A phenylalanine sits amid the leucines and valines of a helical patch on bacterial maltose O-acetyltransferase, the target of this 68-residue minibinder. All structures and outcomes here are a model's predictions, plausible but untested by experiment.

Target: MFKLKGPSVRESVFLALANHLPRSAWADRHRYVFFRLARVGVKGRCTIWGPLTIRPIGCAGNVEIGANCFINTHVRFGVPRDKVIIGDRVLIGPQVMFETASHSLRYVEGVGRGMTTRPITVESEAWIGGGAIITQGVTIGRGAVVAAGAVVTENVDPYTVVGGVPATYIRSVGLPAQKMAQ

Starting binder: MLTVIEIENFRVYFYSYGKYLFILAKLPEYPSFKEDGAFAILNKNDPDDYEYFDDFDEAIKEFKKKIS

Predicted structure:
Amino acid sequence: MFKLKGPSVRESVFLALANHLPRSAWADRHRYVFFRLARVGVKGRCTIWGPLTIRPIGCAGNVEIGANCFINTHVRFGVPRDKVIIGDRVLIGPQVMFETASHSLRYVEGVGRGMTTRPITVESEAWIGGGAIITQGVTIGRGAVVAAGAVVTENVDPYTVVGGVPATYIRSVGLPAQKMAQ
Amino acid sequence: MLTVIEIENFRVYFYSYGKYLFILAKLPEYPSFKEDGAFAILNKNDPDDYEYFDDFDEAIKEFKKKIS
Repeated sequence: MFKLKGPSVRESVFLALANHLPRSAWADRHRYVFFRLARVGVKGRCTIWGPLTIRPIGCAGNVEIGANCFINTHVRFGVPRDKVIIGDRVLIGPQVMFETASHSLRYVEGVGRGMTTRPITVESEAWIGGGAIITQGVTIGRGAVVAAGAVVTENVDPYTVVGGVPATYIRSVGLPAQKMAQ
Repeated sequence: MLTVIEIENFRVYFYSYGKYLFILAKLPEYPSFKEDGAFAILNKNDPDDYEYFDDFDEAIKEFKKKIS
């Protein structure tokens, strides 16, 4: 059951502030705090250039972002019911779109199409290239890379590169480097 | 130091004192903050030390405690 909590002055004010802070050293250090005040689930320090679009109004709490992420300009979240959950140390390019909602291929003539939502998960250390579209129910695995402009409709295995429309496997990234003797 | 901006139909007041930043927002047509506003106190040195308030009097009371 979907419960609506009308947009609050809190969410509206702090999203507006976050998205309209000037580009300055102070703003770069504090923008993620303003998203927190708007009820976006930012778990630690992040670099967020913004603006971010979170729709519909009232649903900022459906976006969760781990620590030490970098999020570029004009990233969009469609989160009317289900969440977008982003882990730690994720890189997100400009104009990336996360859309948890979809509509049925079948429809009732004269009535319309039904809507469904499913959550999106981006595991830690993933890199999503600019302009990529991530659709409902997708998990992007740890350390995976989504090429710029890709449309991702299926889960992405950890440590792989996918691209294209629809996105398909390109190659392995391999396991991350580690210090010797660990 | 006080800074005032208008953004998306809100008037927002920023008041800085020491390590704290006090933020108050209201619609300009309302005569006071008590009718429909948003209030926060940030710690410039610790992003995890922040507080949000729905009520102006509670926000002011807490701000006075932090700067005293």

Mutations always belong to the binder, and the residues they touch belong to the target.

Q: I7, on strand 1, touches A16, L17 and H20, while L24 has no steady contact. Could you say whether I7Y/L24F is favourable for binding?

A: No, it is predicted to be unfavourable. Y7 keeps the same partners, but the binder's E8 loses A16 and H20, perhaps displaced by the larger ring.

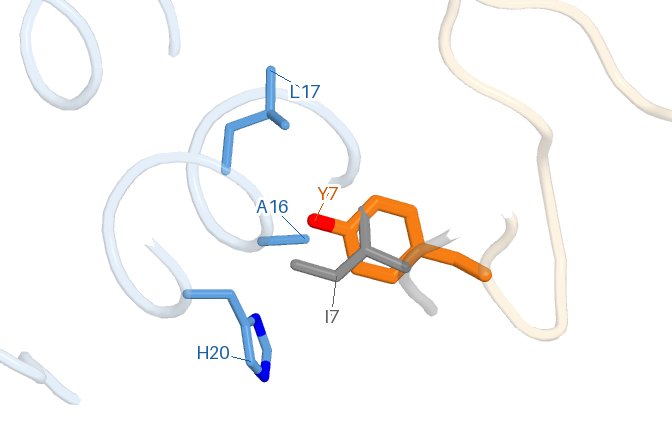
I7Y beside target A16, L17 and H20, with the old side chain gray, the new one orange and target residues blue. Dashes in these pictures mark polar contacts in a single prediction; the text counts only contacts that most of the models share.

Q: On strand 4, A38 touches V13 and A40 touches F14 and L37; loop residue P47 meets Y32, V33 and R45. Would binding be better or worse after A38P/A40V/P47D?

A: Far worse, the prediction says, and no reliable pose emerges. Proline may disrupt the strand, though any of the three could be responsible.

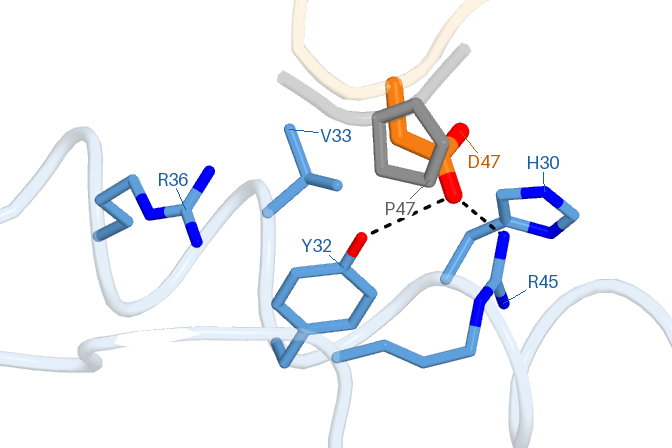
P47D with target H30, Y32, V33, R36 and R45.

Q: I5, on strand 1, grazes L17, and P47 meets Y32, V33 and R45. Is I5V/P47A an improvement over the running best?

A: No, it is modelled as on par, so the starting design stays. V5 has no steady contact and A47 keeps only Y32, suggesting that the lost contacts matter little.

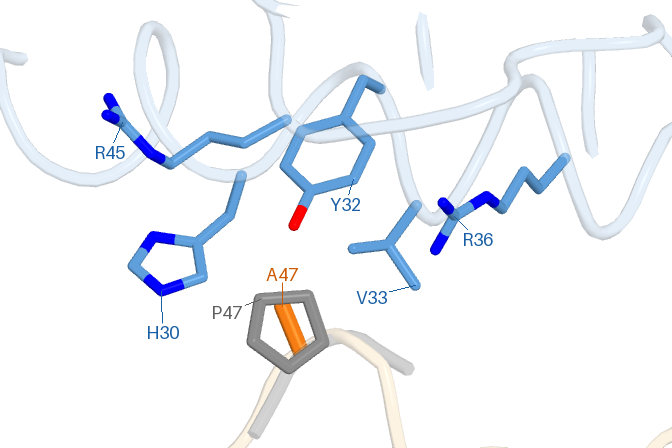
P47A with target H30, Y32, V33, R36 and R45.

Q: A40 rests against F14 and L37, and its strand neighbour L42 against V33, F34 and L37. Which binds more strongly, A40E/L42I or the running best?

A: The running best, by a wide computed margin. The variant cannot be placed with confidence, plausibly because burying glutamate among hydrophobic side chains is costly.

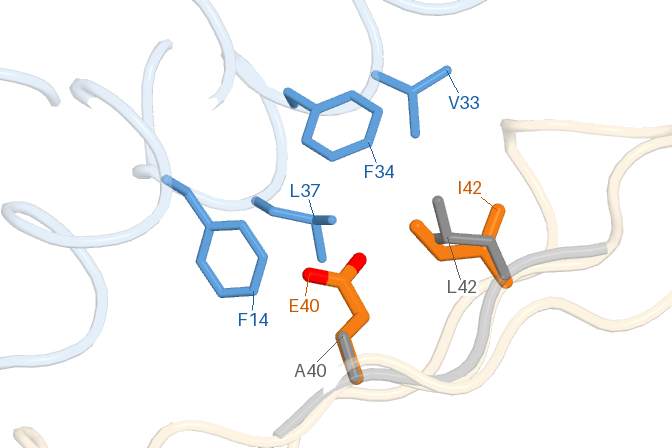
A40E/L42I laid onto the earlier pose, with target F14, V33, F34 and L37.

Q: Neither L27, on strand 3, nor Y30, in a loop, steadily touches the target. Does binding get worse or better with L27R/Y30H?

A: Better, by prediction, and this becomes the running best. Neither new residue makes steady contact, while the binder's F10 gains V9 and its V12 loses L17. These shifts do not clearly explain the gain.

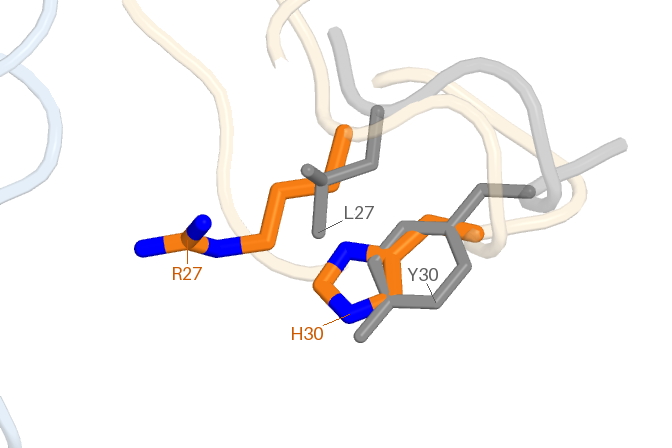
L27R and Y30H, with no target residue close enough to draw.

Q: A25, on strand 3, lies against V13, and P47 now touches Y32. Is A25R/P47E a favourable change?

A: No, it is predicted to be very unfavourable, with no dependable pose. A long, charged arginine probably fits poorly against V13, although P47E may contribute.

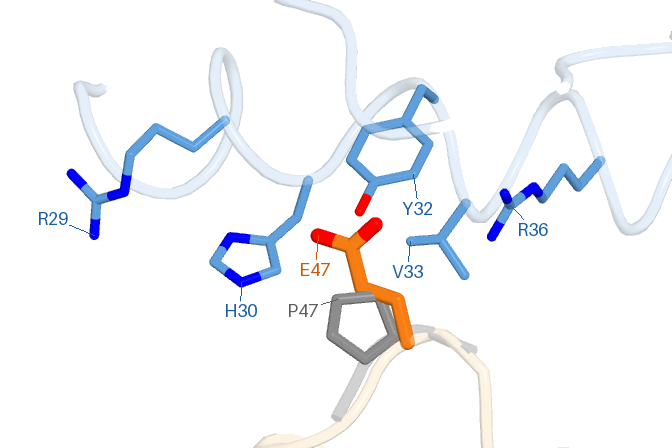
P47E laid onto the earlier pose, with target R29, H30, Y32, V33 and R36.

Q: Y17 and L24, on strands 2 and 3, lack steady target contacts. Would the binder do better or worse after Y17K/L24F?

A: Better, according to the model, and both are carried forward. The binder's V12 regains L17, but neither new side chain engages the target, so the cause is unclear.

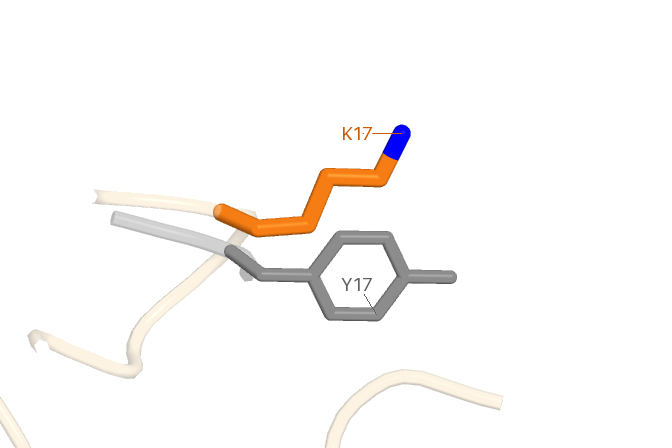
Y17K, with no target residue near enough to show.

Q: A40 touches F14 and L37, and loop residue D48 forms a salt bridge with R36. Does A40I/D48Y improve on the running best?

A: No, it is a large predicted step backward. I40 keeps the same partners, while Y48 leans on R36 and hydrogen-bonds to the R45 backbone. The salt bridge is gone and the binder's Y52 loses F14, so lost charge pairing and crowding are both possible causes.

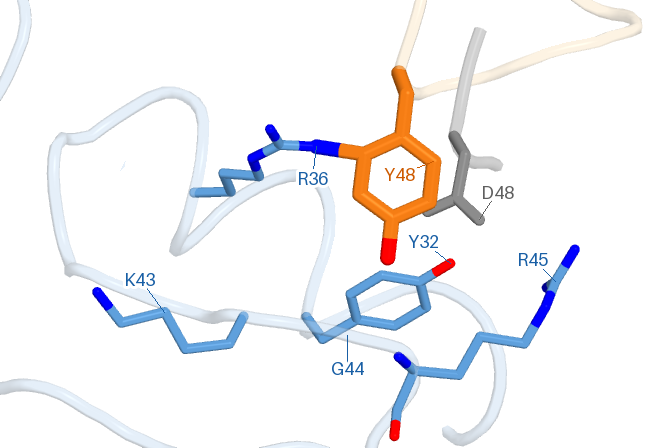
D48Y with target Y32, R36, K43, G44 and R45.

Q: I7 touches A16, L17 and H20, the binder's own F14 on strand 2 touches L17, and loop residue P28 has no steady partner. How does I7Y/F14L/P28L rank against the running best?

A: The variant is computed to bind more strongly and takes over. Y7 touches only A16, and L14 and L28 make no steady contact. Elsewhere, binder V12 trades L17 for V13, I23 gains L17 and R27 gains V9. Since I7Y earlier appeared in a losing variant, its effect may depend on its neighbours, with the smaller L14 perhaps allowing repacking.

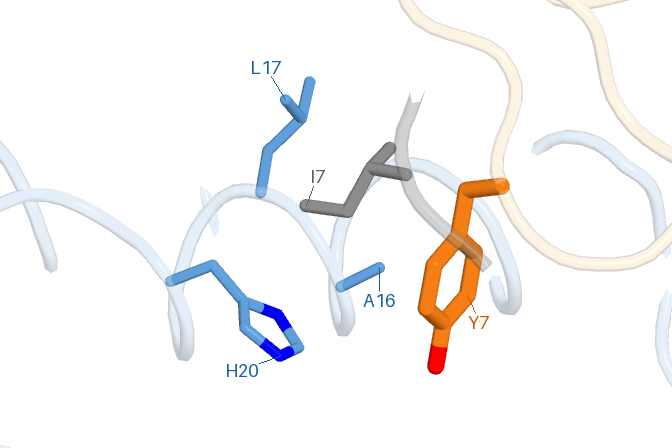
I7Y with target A16, L17 and H20.

Q: Y7 touches A16 and R27 touches V9; Y50, on strand 5, covers V33, R36 and L37 and hydrogen-bonds to R36. Can you tell me whether Y7F/R27K/Y50I makes binding worse or better?

A: Worse, the model suggests. F7 adds H20, but K27 only brushes V9 and I50 loses R36 entirely. Isoleucine's lack of tyrosine's reach and hydroxyl may explain the decline.

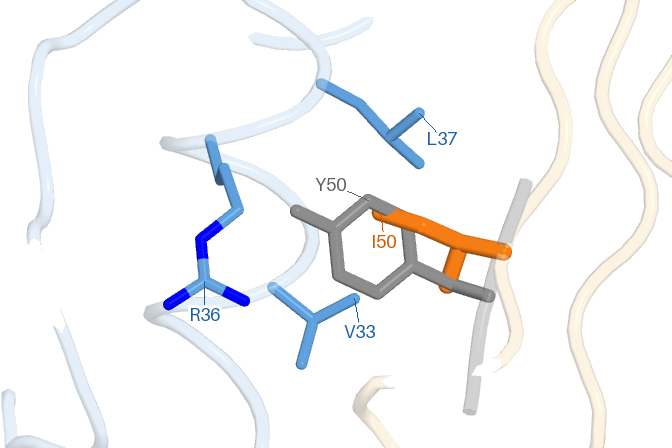
Y50I with target V33, R36 and L37.

Q: A38 now sits against V9 and R10, and Y50 against V33, R36 and L37. Would you call A38W/Y50D favourable?

A: No, it is modelled as highly unfavourable, and the pose becomes uncertain. Tryptophan may be too bulky here, and aspartate would put a charge beside hydrophobic residues.

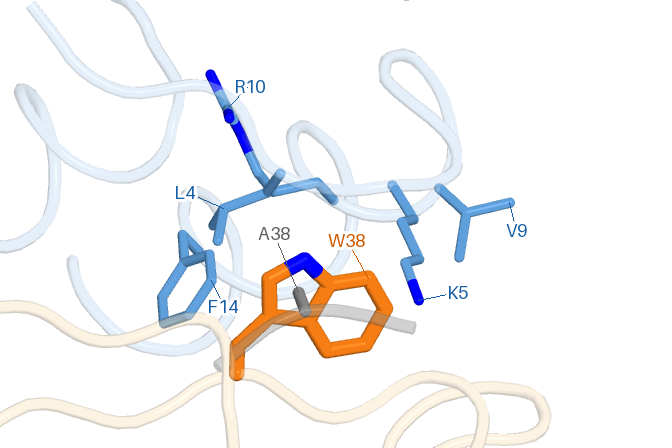
A38W with target L4, K5, V9, R10 and F14.

Q: Y7 meets A16, and A40 meets F14 and L37. Is binding better or worse after Y7V/A40V?

A: Worse, as computed. V7 touches A16 and H20, and V40 keeps alanine's partners, but the binder's I23 loses L17 and F34. Even valine may prop the sheet away from the helices.

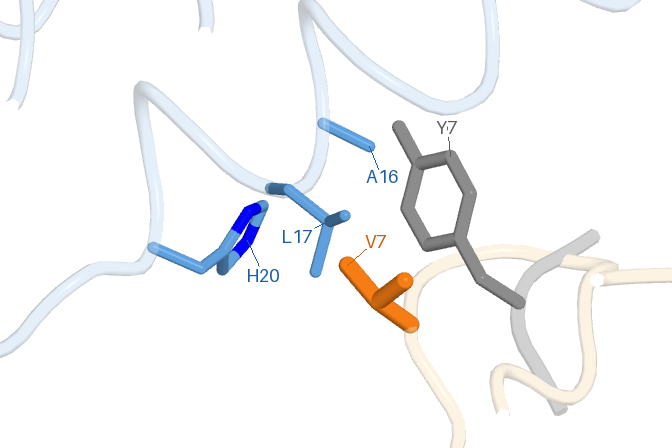
Y7V with target A16, L17 and H20.

Q: Loop residue G37 grazes V9, and A40 lies against F14 and L37. Is G37W/A40I an improvement?

A: No, predicted binding falls sharply. W37 still only grazes V9 and I40 keeps the same partners, while binder I23 loses L17 and F34 and A38 loses V9. This again suggests crowding at position 40, though replacing glycine could also strain the loop.

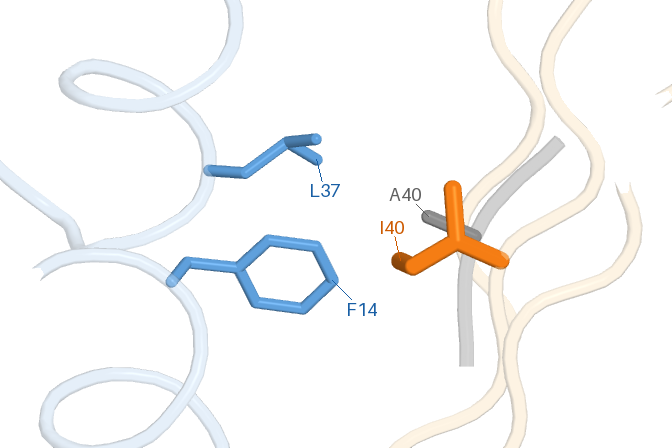
A40I with target F14 and L37.

Q: Y7 touches A16, and Y52, on strand 5, touches R10, F14 and L37. Which binds more strongly, Y7F/Y52R or the running best?

A: The running best is expected to be far stronger. F7 adds H20. R52 keeps F14 and L37 and hydrogen-bonds to the L37 backbone, but it loses R10 and approaches R39, where like charges probably repel.

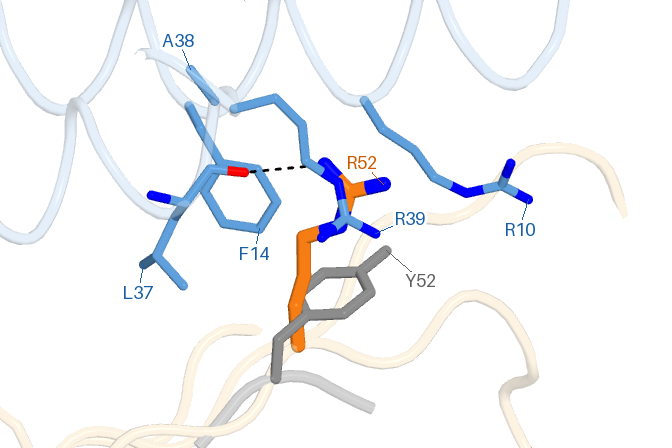
Y52R with target R10, F14, L37, A38 and R39.

Q: F10, on strand 2, covers V9, S12 and V13, and loop residue D36 touches V9. Does binding get worse or better with F10M/D36K?

A: Much worse, in the prediction. M10 keeps S12 and V13 but loses V9, which K36 hardly reaches. Weaker packing around V9 is a possible cause, as is the reversed charge.

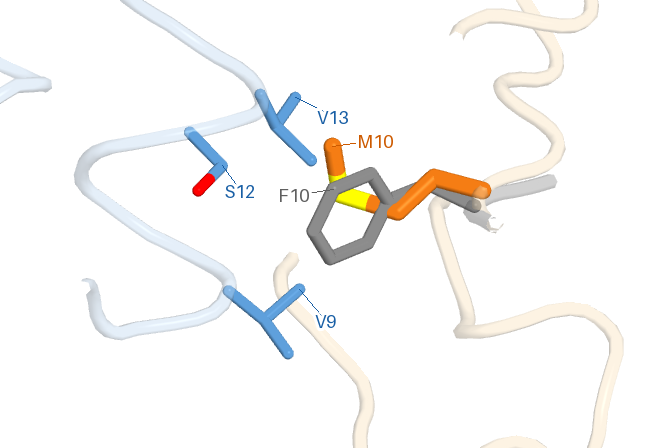
F10M with target V9, S12 and V13.

The best design overall carries I7Y/F14L/Y17K/L24F/L27R/P28L/Y30H. It is predicted to bind far better than the start, with a confidently modelled interface.

Final binder: MLTVIEYENFRVYLYSKGKYLFIFAKRLEHPSFKEDGAFAILNKNDPDDYEYFDDFDEAIKEFKKKIS

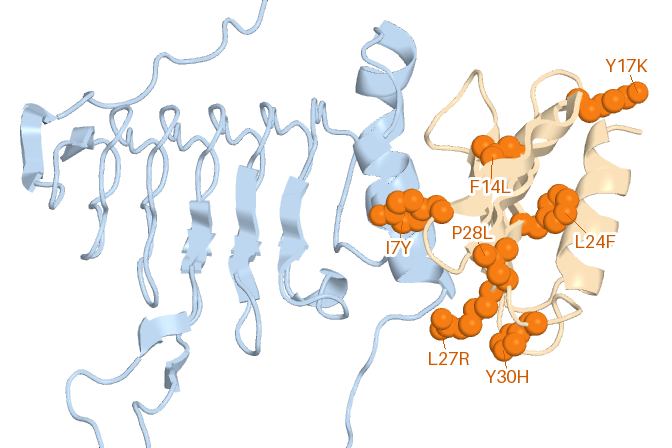
The final complex, with the target pale blue, the binder pale orange and side chains that differ from the start as orange spheres.

The predictions favour a hydrophobic sheet laid across target V13, F14, L17, F34 and L37. Binder I23 and L42 supply aliphatic bulk, while alanines at 25, 38 and 40 appear to permit a close fit. Aromatic residues flank them: F10 over target V9, S12 and V13, Y50 hydrogen-bonded to R36, and Y52 against R10, F14 and L37. At the rim, binder D48 pairs with target R45, and K44 makes backbone hydrogen bonds with W26 and H30.

Every variant combines mutations, so individual roles remain inferences. The gains all leave those central side chains intact and change peripheral ones. The predictions argue against bulk or charge at the three alanines, against replacing the rings at 10, 50 and 52, and against placing a positive charge near target R39.